The target was a GIY-YIG domain-containing protein from Actinomycetes.

Target sequence: MRLARWVIRAVIPVGLIGTYILHRGSSPVYVGRSDTDLRRRLLEHSARARGEYFSYDVHYTSEQAFEVECSLFHALRPALTNVLHPDRPNHLTSPCPFCLDTLGDVLGNRLRTPNL

Starting nanobody, numbered sequentially along the chain: QVQLVESGGGLVQAGGSLRLSCAVSGRTSSRDSYGWFRQAPGKEREFVATISERFGLDLYADSVKGRFTISRDTAKNMVFLQMNSLKIEDTALYYCAVSSLPLGPGSRSTRAVNYWGQGTQVTVSS

Computed backbone of the complex, before any changes:
């Protein structure tokens, strides 16, 4: 769908938990989540022209949305402009299920040498 | 329970074409992600292509972009990989994959897969 105010207002009710992908042309460029209002989040991206098109999904809980956001981030990582890994919801202590035991995690751990 | 059965592999000359098929049993859903991965001898399993209507994704590995096409027949619950302009480096065991999560070229994409097929061998000769 086009990342335009009138499209977002026509398609997405207020107050939904959701995940989204922003695209330029046919390429995904950014992924994200809203734990409170997917419509407001997409309107902010539209106002700042952070993509040309979007796709989205709606979730019942922030935990479900976090898992999907994490999965999107790791699956699409080479093409994405995201600098930071998805933030977990405030009330959730479980980490991203996809960060364990990879080359990126090993290199990241070495670069983040523990404070000795 | 989901089962995946690949077919259409074989021996082909470089520059040739093959069409891989994957029969998916035990479920039908436009919400699932479908993909192809491959594993060459001595290498890790790598992403080839994915199609997902739920996530709005049609993605290809850079090494196959423009040569391979993934498609679905939702009525028959089939996934296809049309492989054109085949190269020797395309030689691998090709796996069909299904997941409730998105698939893609990221290094952790195999961890998102719920079900794998047994694989079908593609061998490209000079």
């Amino acid at each position: 769908m086009r990342l335009a105010r009138w499209v977002i207002r026509a398609v997405i009710p207020v107050g939904l938990i959701g995940t989204y992908i922003l695209h330029r042309g046919s390429s995904p460029v950014y992924v994200g989540r809203s734990d409170t209002d997917l419509r407001r989040r997409l309107l902010e991206h539209s106002a700042r022209a952070r993509g040309e098109y979007f796709s989205y999904d709606v979730h019942y809980t922030s935990e479900q949305a976090f898992e999907v956001e994490c999965s999107l981030f790791h699956a699409l990582r080479p093409a994405l402009t995201n600098v930071l890994h998805p933030d977990r919801p405030n009330h959730l202590t479980s980490p991203c299920p996809f960060c364990l035991d990879t080359l990126g995690d090993v290199l990241g751990n070495r670069l983040r040498t523990p404070n000795l | 329970q989901v089962q995946l059965v690949e077919s259409g592999g074989g021996l082909v000359q470089a520059g040739g074409s093959l069409r891989l098929s994957c029969a998916v049993s035990g479920r039908t859903s436009s919400r699932d992600s479908y993909g192809w991965f491959r594993q060459a001898p001595g290498k890790e399993r790598e992403f080839v292509a994915t199609i997902s209507e739920r996530f709005g994704l049609d993605l290809y590995a850079d090494s196959v972009k423009g040569r391979f096409t993934i498609s679905r027949d939702t009525a028959k619950n089939m996934v296809f990989l049309q492989m054109n302009s085949l190269k020797i480096e395309d030689t691998a065991l090709y796996y069909c994959a299904v997941s409730s999560l998105p698939l893609g070229p990221g290094s952790r994409s195999t961890r998102a897969v719920n079900y794998w097929g047994q694989g079908t061998q593609v061998t490209v000769s000079s």

None of these binders was made or assayed, so every structure and every effect on binding is a prediction.

The first candidate carried F55E in the binder's CDR2. F55 had packed against V68 and L72 on a target helix and formed a backbone hydrogen bond to S55 on a target strand. As a result of the swap, predicted affinity decreased. The variant could not be placed reliably on the target, so its contacts were unknown. Burying a carboxylate against valine and leucine would be costly, which probably accounted for the decline. The starting design remained the incumbent.

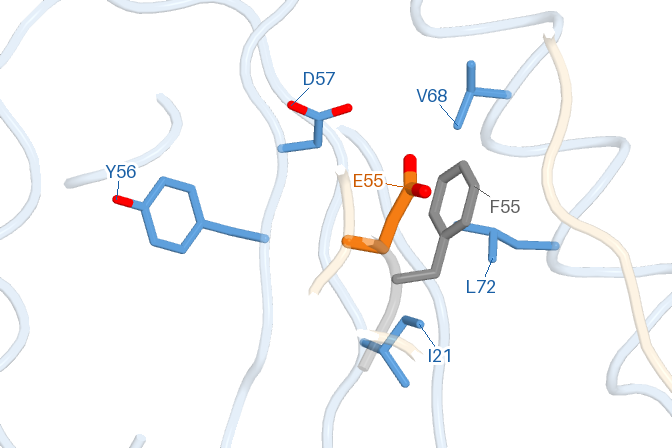
F55E is shown with the old side chain in gray, the new one in orange, and target residues I21, Y56, D57, V68 and L72 in blue. Throughout, dashed lines are the polar contacts of just the one model drawn; the text goes by what most predictions agree on, which may be fewer bonds.

R108M altered CDR3, where the arginine had lain against target F98, hydrogen-bonded to its backbone and to T102, and formed a salt bridge with target D105. On this binder, the swap was predicted to give about the same binding as the incumbent. M108 packed against F98 and L100 in the target loop. The added nonpolar contact may have offset the lost polar bonds, which often contribute little when exposed to water. The swap was not kept.

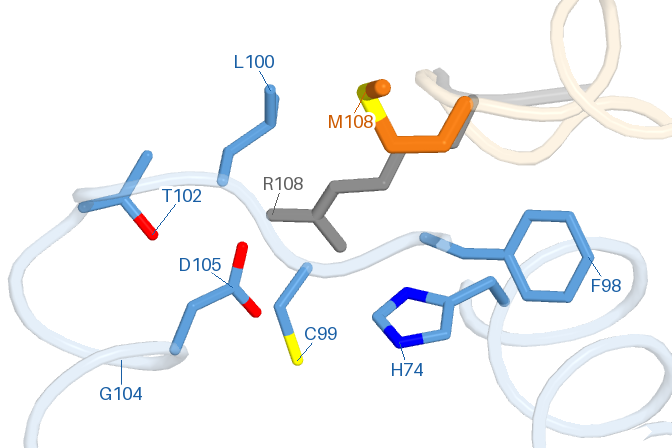
R108M is shown with target residues H74, F98, C99, L100, T102, G104 and D105.

P102D replaced a CDR3 proline that rested on S71 and L72 of the target helix. The prediction was a worse binder, and the swap was dropped. No dependable pose emerged. Aspartate would have brought a charge up to a largely nonpolar surface and removed the proline's restraint on the loop, and either effect could have contributed.

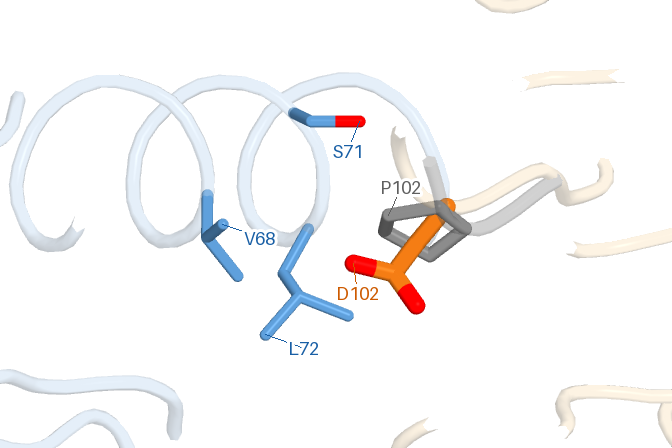
P102D is shown with target residues V68, S71 and L72.

S52W put a large aromatic side chain at a CDR2 position where serine had made no consistent contact with the target. For this variant, binding was expected to be far stronger than the incumbent's. W52 packed against I21 on a target strand and L72, A75 and L76 on the helix, and the pose shifted. Binder F55 gained contact with target I21 and S55, and binder R31 formed a hydrogen bond to the backbone of target V58. Binder L57 left I21 and L76, while binder L101 left S71. The indole probably covered a hydrophobic patch that serine was too small to reach, although the new pose may have supplied part of the gain. The S52W design became the incumbent.

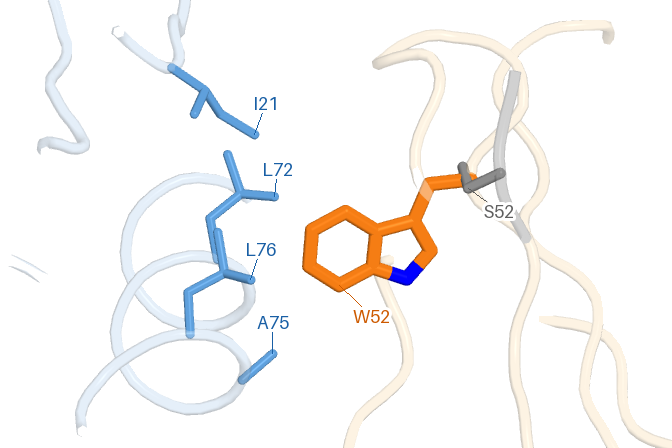
S52W is shown with target residues I21, L72, A75 and L76.

The next candidate carried F55N. In the incumbent, binder F55 contacted target I21, S55, Y56, D57, V68 and L72 and retained its backbone hydrogen bond to S55. In the model, the swap appeared to leave the binder far worse at binding the target. N55 only grazed target S55 and Y56, and the pose moved. Binder W52 lost target A75 and L76, and binder L57 lost H23. New CDR3 contacts with target S71, A75 and F98 did not compensate. A small polar amide was evidently a poor substitute for a ring spanning strand and helix, and F55 was retained.

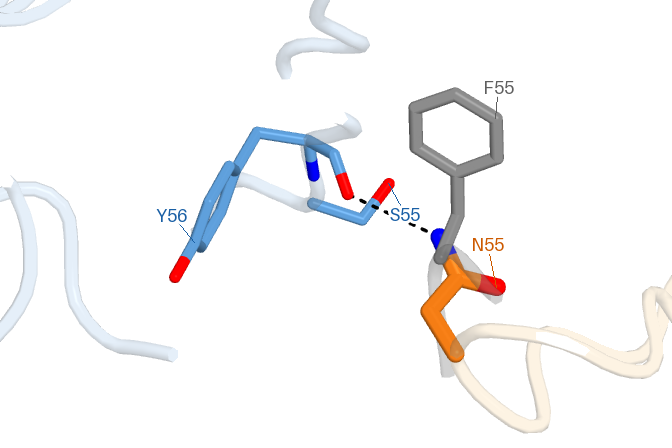
F55N is shown with target residues S55 and Y56, with the previous binder superimposed on the new pose.

G104N added a side chain to a CDR3 glycine that had only brushed target A75. Predicted affinity held at about the incumbent's level after the swap. N104 hydrogen-bonded to target S71 and packed against A75, while binder L101 lost contact with target F98. The gain and loss may have cancelled, or the new hydrogen bond may simply have replaced one to water. The incumbent was unchanged.

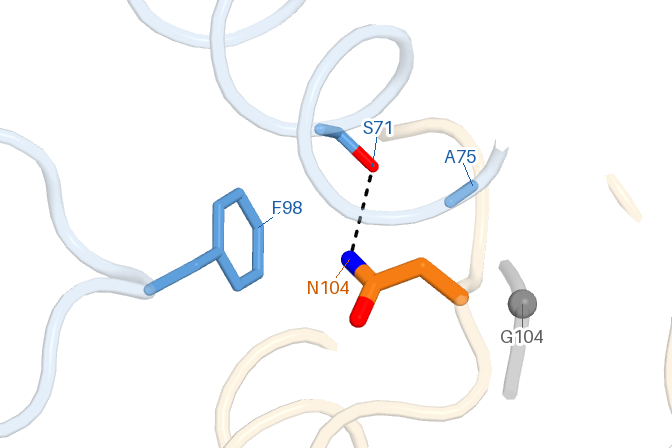
G104N is shown with target residues S71, A75 and F98.

L103S changed the neighboring CDR3 leucine, which also had only marginal contact with target A75. With this swap, the binder was predicted to hold the target more loosely. S103 lay just within reach of target E67 and F98, and the pose shifted. Binder W52 exchanged target A75 and L76 for V68, and R31 lost its hydrogen bond to the V58 backbone. Binder F55 gained target T19, and binder L57 gained I21. The leucine's own slight contact did not explain the decline, so it may instead have supported the shape of CDR3. The swap was discarded.

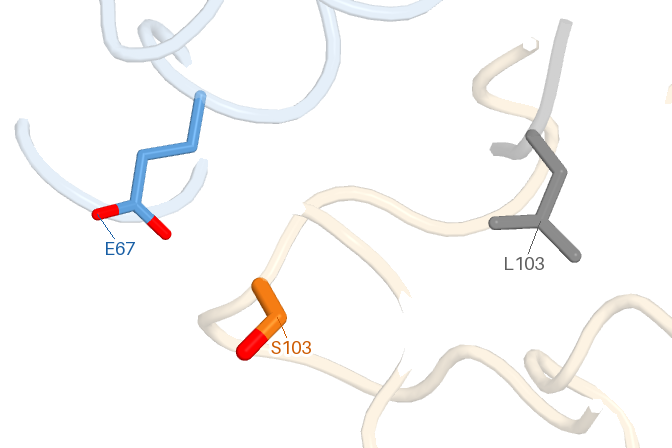
L103S is shown with target residue E67, with the previous binder superimposed on the new pose.

S107A removed the hydroxyl from a CDR3 serine that had no stable contact with the target. No appreciable change in binding was predicted. A107 packed against L100 in the target loop, but a methyl group probably buried too little surface to matter. The swap was not carried forward.

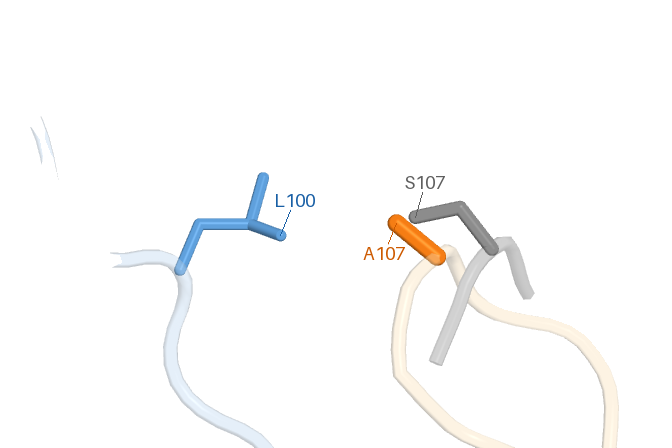
S107A is shown with target residue L100.

L57V shortened a CDR2 side chain that packed against H23 on a target strand. The variant was expected to bind on par with the incumbent. V57 made only glancing contact with target I21 and H23, suggesting that close packing on the histidine was worth little in this pose. Leucine stayed in the design.

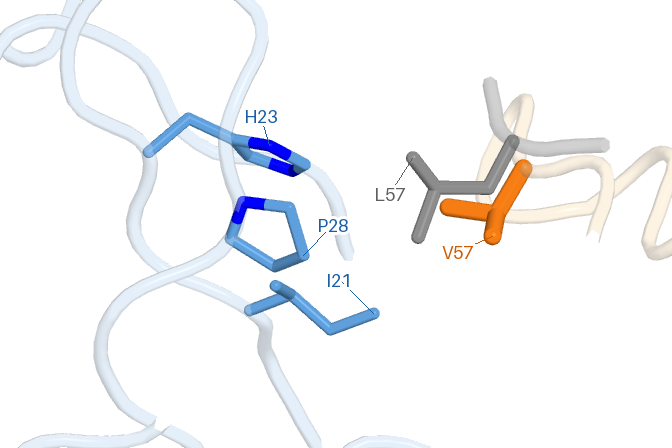
L57V is shown with target residues I21, H23 and P28.

P102F returned to the CDR3 proline, which now packed against target V68, S71 and L72. In the model, the swap left the binder better at binding the target. F102 made a backbone hydrogen bond to S71 and lay along S71, L72, A75 and L76. Binder W52 gave up A75 and L76 and picked up V68. Binder L57 regained target I21, and R54 formed a hydrogen bond to the backbone of target Y56, while R31 lost its bond to V58. The gain probably came from the phenyl ring covering more of the nonpolar helix face than proline could. Phenylalanine also has a backbone NH, which proline lacks, though that alone had not sufficed for aspartate. The S52W/P102F design became the incumbent.

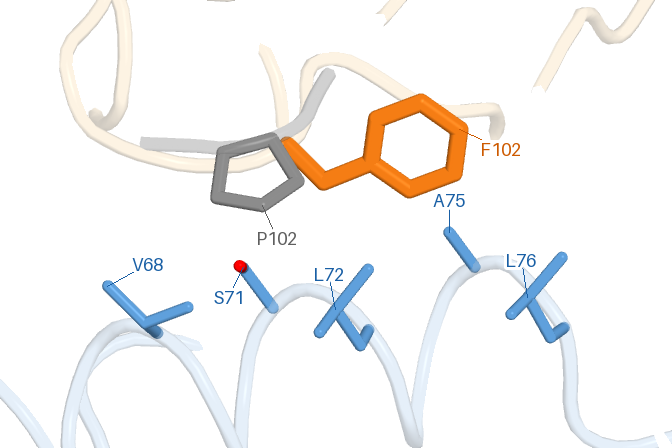
P102F is shown with target residues V68, S71, L72, A75 and L76.

R31F altered CDR1, where the arginine packed against target D57 and formed a salt bridge with it. The swap lowered predicted affinity. F31 found no lasting contact, and binder D32 now lay close to the like charge of target D57. Binder W52 also lost target L72, R54 lost its hydrogen bond to Y56, and binder L57 lost P28. The arginine had probably both paired with the target aspartate and buffered it from the binder's own, which a neutral ring could not do. R31 was kept.

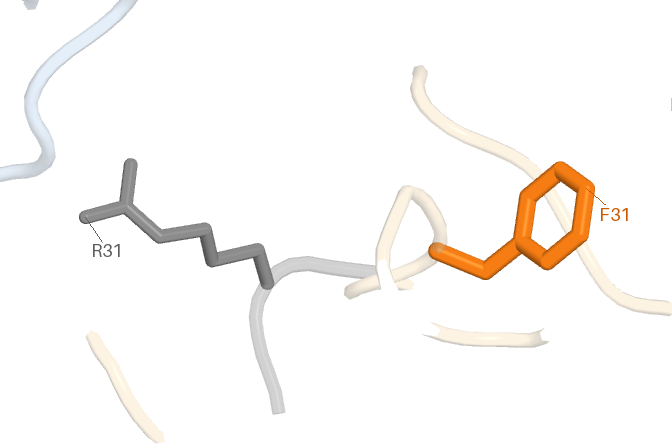
R31F is shown with the previous binder superimposed on the new pose and no target residue near enough to draw.

L59S replaced a CDR2 leucine that packed against target A75. The model indicated a much worse binder. S59 had no persistent contact with the target. Binder L57 lost target P28 and L76, and R54 lost its hydrogen bond to Y56, although R31 regained its bond to V58. The effect was larger than the leucine's modest contact would suggest, so L59 may also have braced the neighboring side chains and shielded the edge of the hydrophobic patch. The incumbent stood.

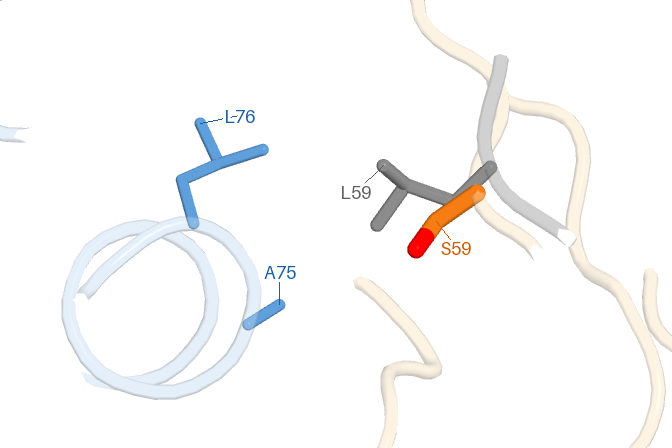
L59S is shown with target residues A75 and L76.

F55Q was made next. By this point, the binder's phenylalanine contacted target T19, I21, S55, Y56, D57, V68 and L72, with the backbone hydrogen bond to S55 still present. Binding of the variant was expected to be weaker than the incumbent's. Q55 hydrogen-bonded to target S55 and to the backbone of Y56, but the nonpolar packing was gone. The surrounding changes resembled those of L59S: R54 lost Y56, binder L57 lost P28 and L76, and R31 regained V58. Hydrogen bonds apparently could not replace the surface buried by the ring, and the swap was rejected.

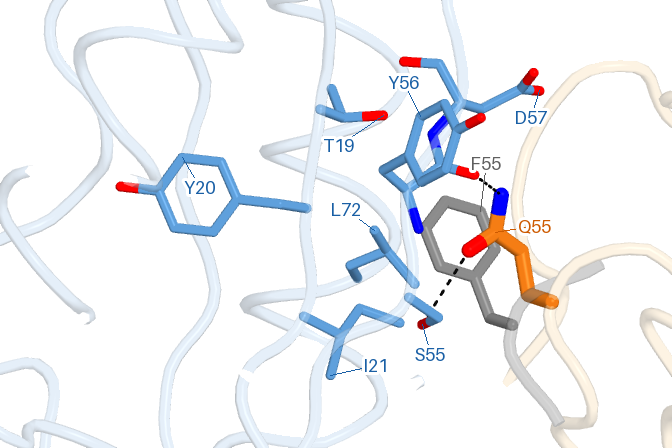
F55Q is shown with target residues T19, Y20, I21, S55, Y56, D57 and L72.

F55L placed an aliphatic side chain at the same site between the target's strands and helix. In the model, it appeared to leave the binder worse at binding the target. L55 kept the backbone hydrogen bond to target S55 and packed against I21, Y56 and L72, but no longer reached T19, D57 or V68. Binder W52 lost L72, and binder L57 lost P28 and L76. Together with the glutamate, asparagine and glutamine results, this suggested that the site needed the size and flat shape of phenylalanine as well as its hydrophobicity. F55 stayed.

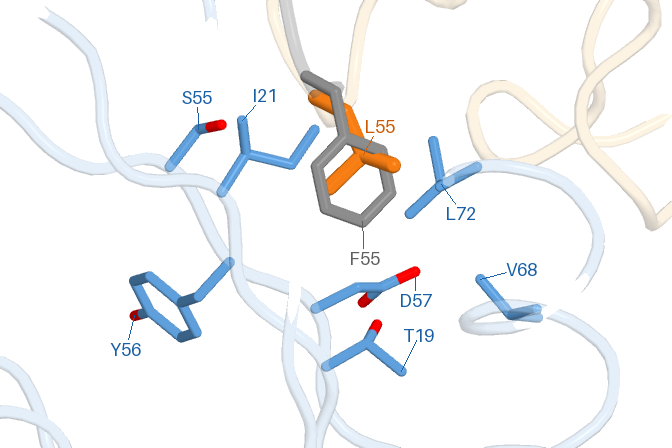
F55L is shown with target residues T19, I21, S55, Y56, D57, V68 and L72.

F102Y added a hydroxyl to the CDR3 ring that lay along target S71, L72, A75 and L76. Predicted affinity fell as a result. Y102 kept the backbone hydrogen bond to S71 but packed against V68, S71 and L72. Binder W52 moved from V68 back to A75 and L76, and R31 regained its bond to V58. Binder F55 lost its hydrogen bond to target S55 and its contact with D57. The hydroxyl may have been poorly tolerated near A75 and L76, forcing a rearrangement that disturbed F55. The swap was not adopted.

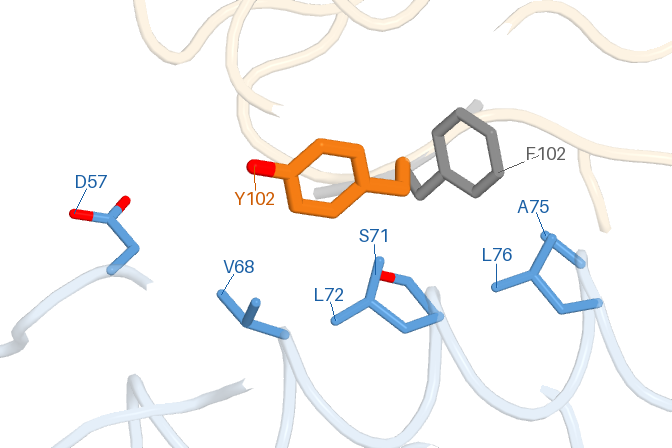
F102Y is shown with target residues D57, V68, S71, L72, A75 and L76.

The best design overall was S52W/P102F. It was predicted to bind far better than the starting nanobody, although confidence in its modelled interface was only moderate.

Final sequence: QVQLVESGGGLVQAGGSLRLSCAVSGRTSSRDSYGWFRQAPGKEREFVATIWERFGLDLYADSVKGRFTISRDTAKNMVFLQMNSLKIEDTALYYCAVSSLFLGPGSRSTRAVNYWGQGTQVTVSS

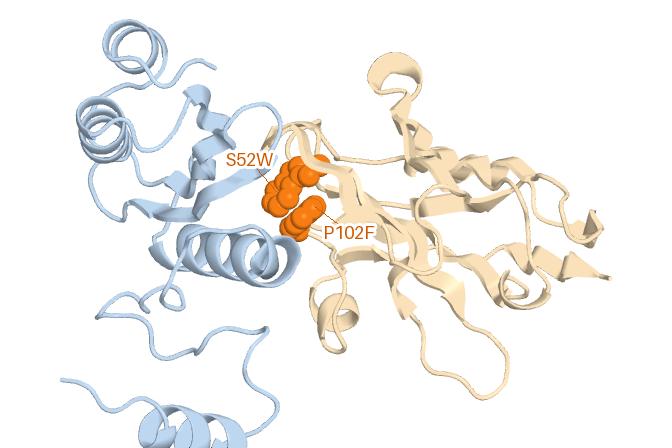
The final complex is shown with the target in pale blue, the binder in pale orange, and the side chains that differ from the start as orange spheres.

The predictions favored a binder that covered the target's hydrophobic surface, formed by I21 on a strand and V68, L72, A75 and L76 on the helix, with large nonpolar side chains. Aromatic residues carried this interface: tryptophan at binder position 52, phenylalanine at 55 bridging strands and helix, and phenylalanine at 102 along the helix. Leucine was preferred over serine at binder position 59, beside target A75, and at 103, despite little direct contact there. At the edge of the patch, target D57 was best met with positive charge. Binder R31 and R54 both formed salt bridges to it, though only R31 was probed.

The conservative swap at binder position 57 and the swaps at 104, 107 and 108 made little predicted difference, including those facing the target loop around F98 and L100. The changes to avoid were charged, polar or smaller side chains at binder position 55, aspartate or even tyrosine at 102, serine at 59 or 103, and loss of the positive charge at 31.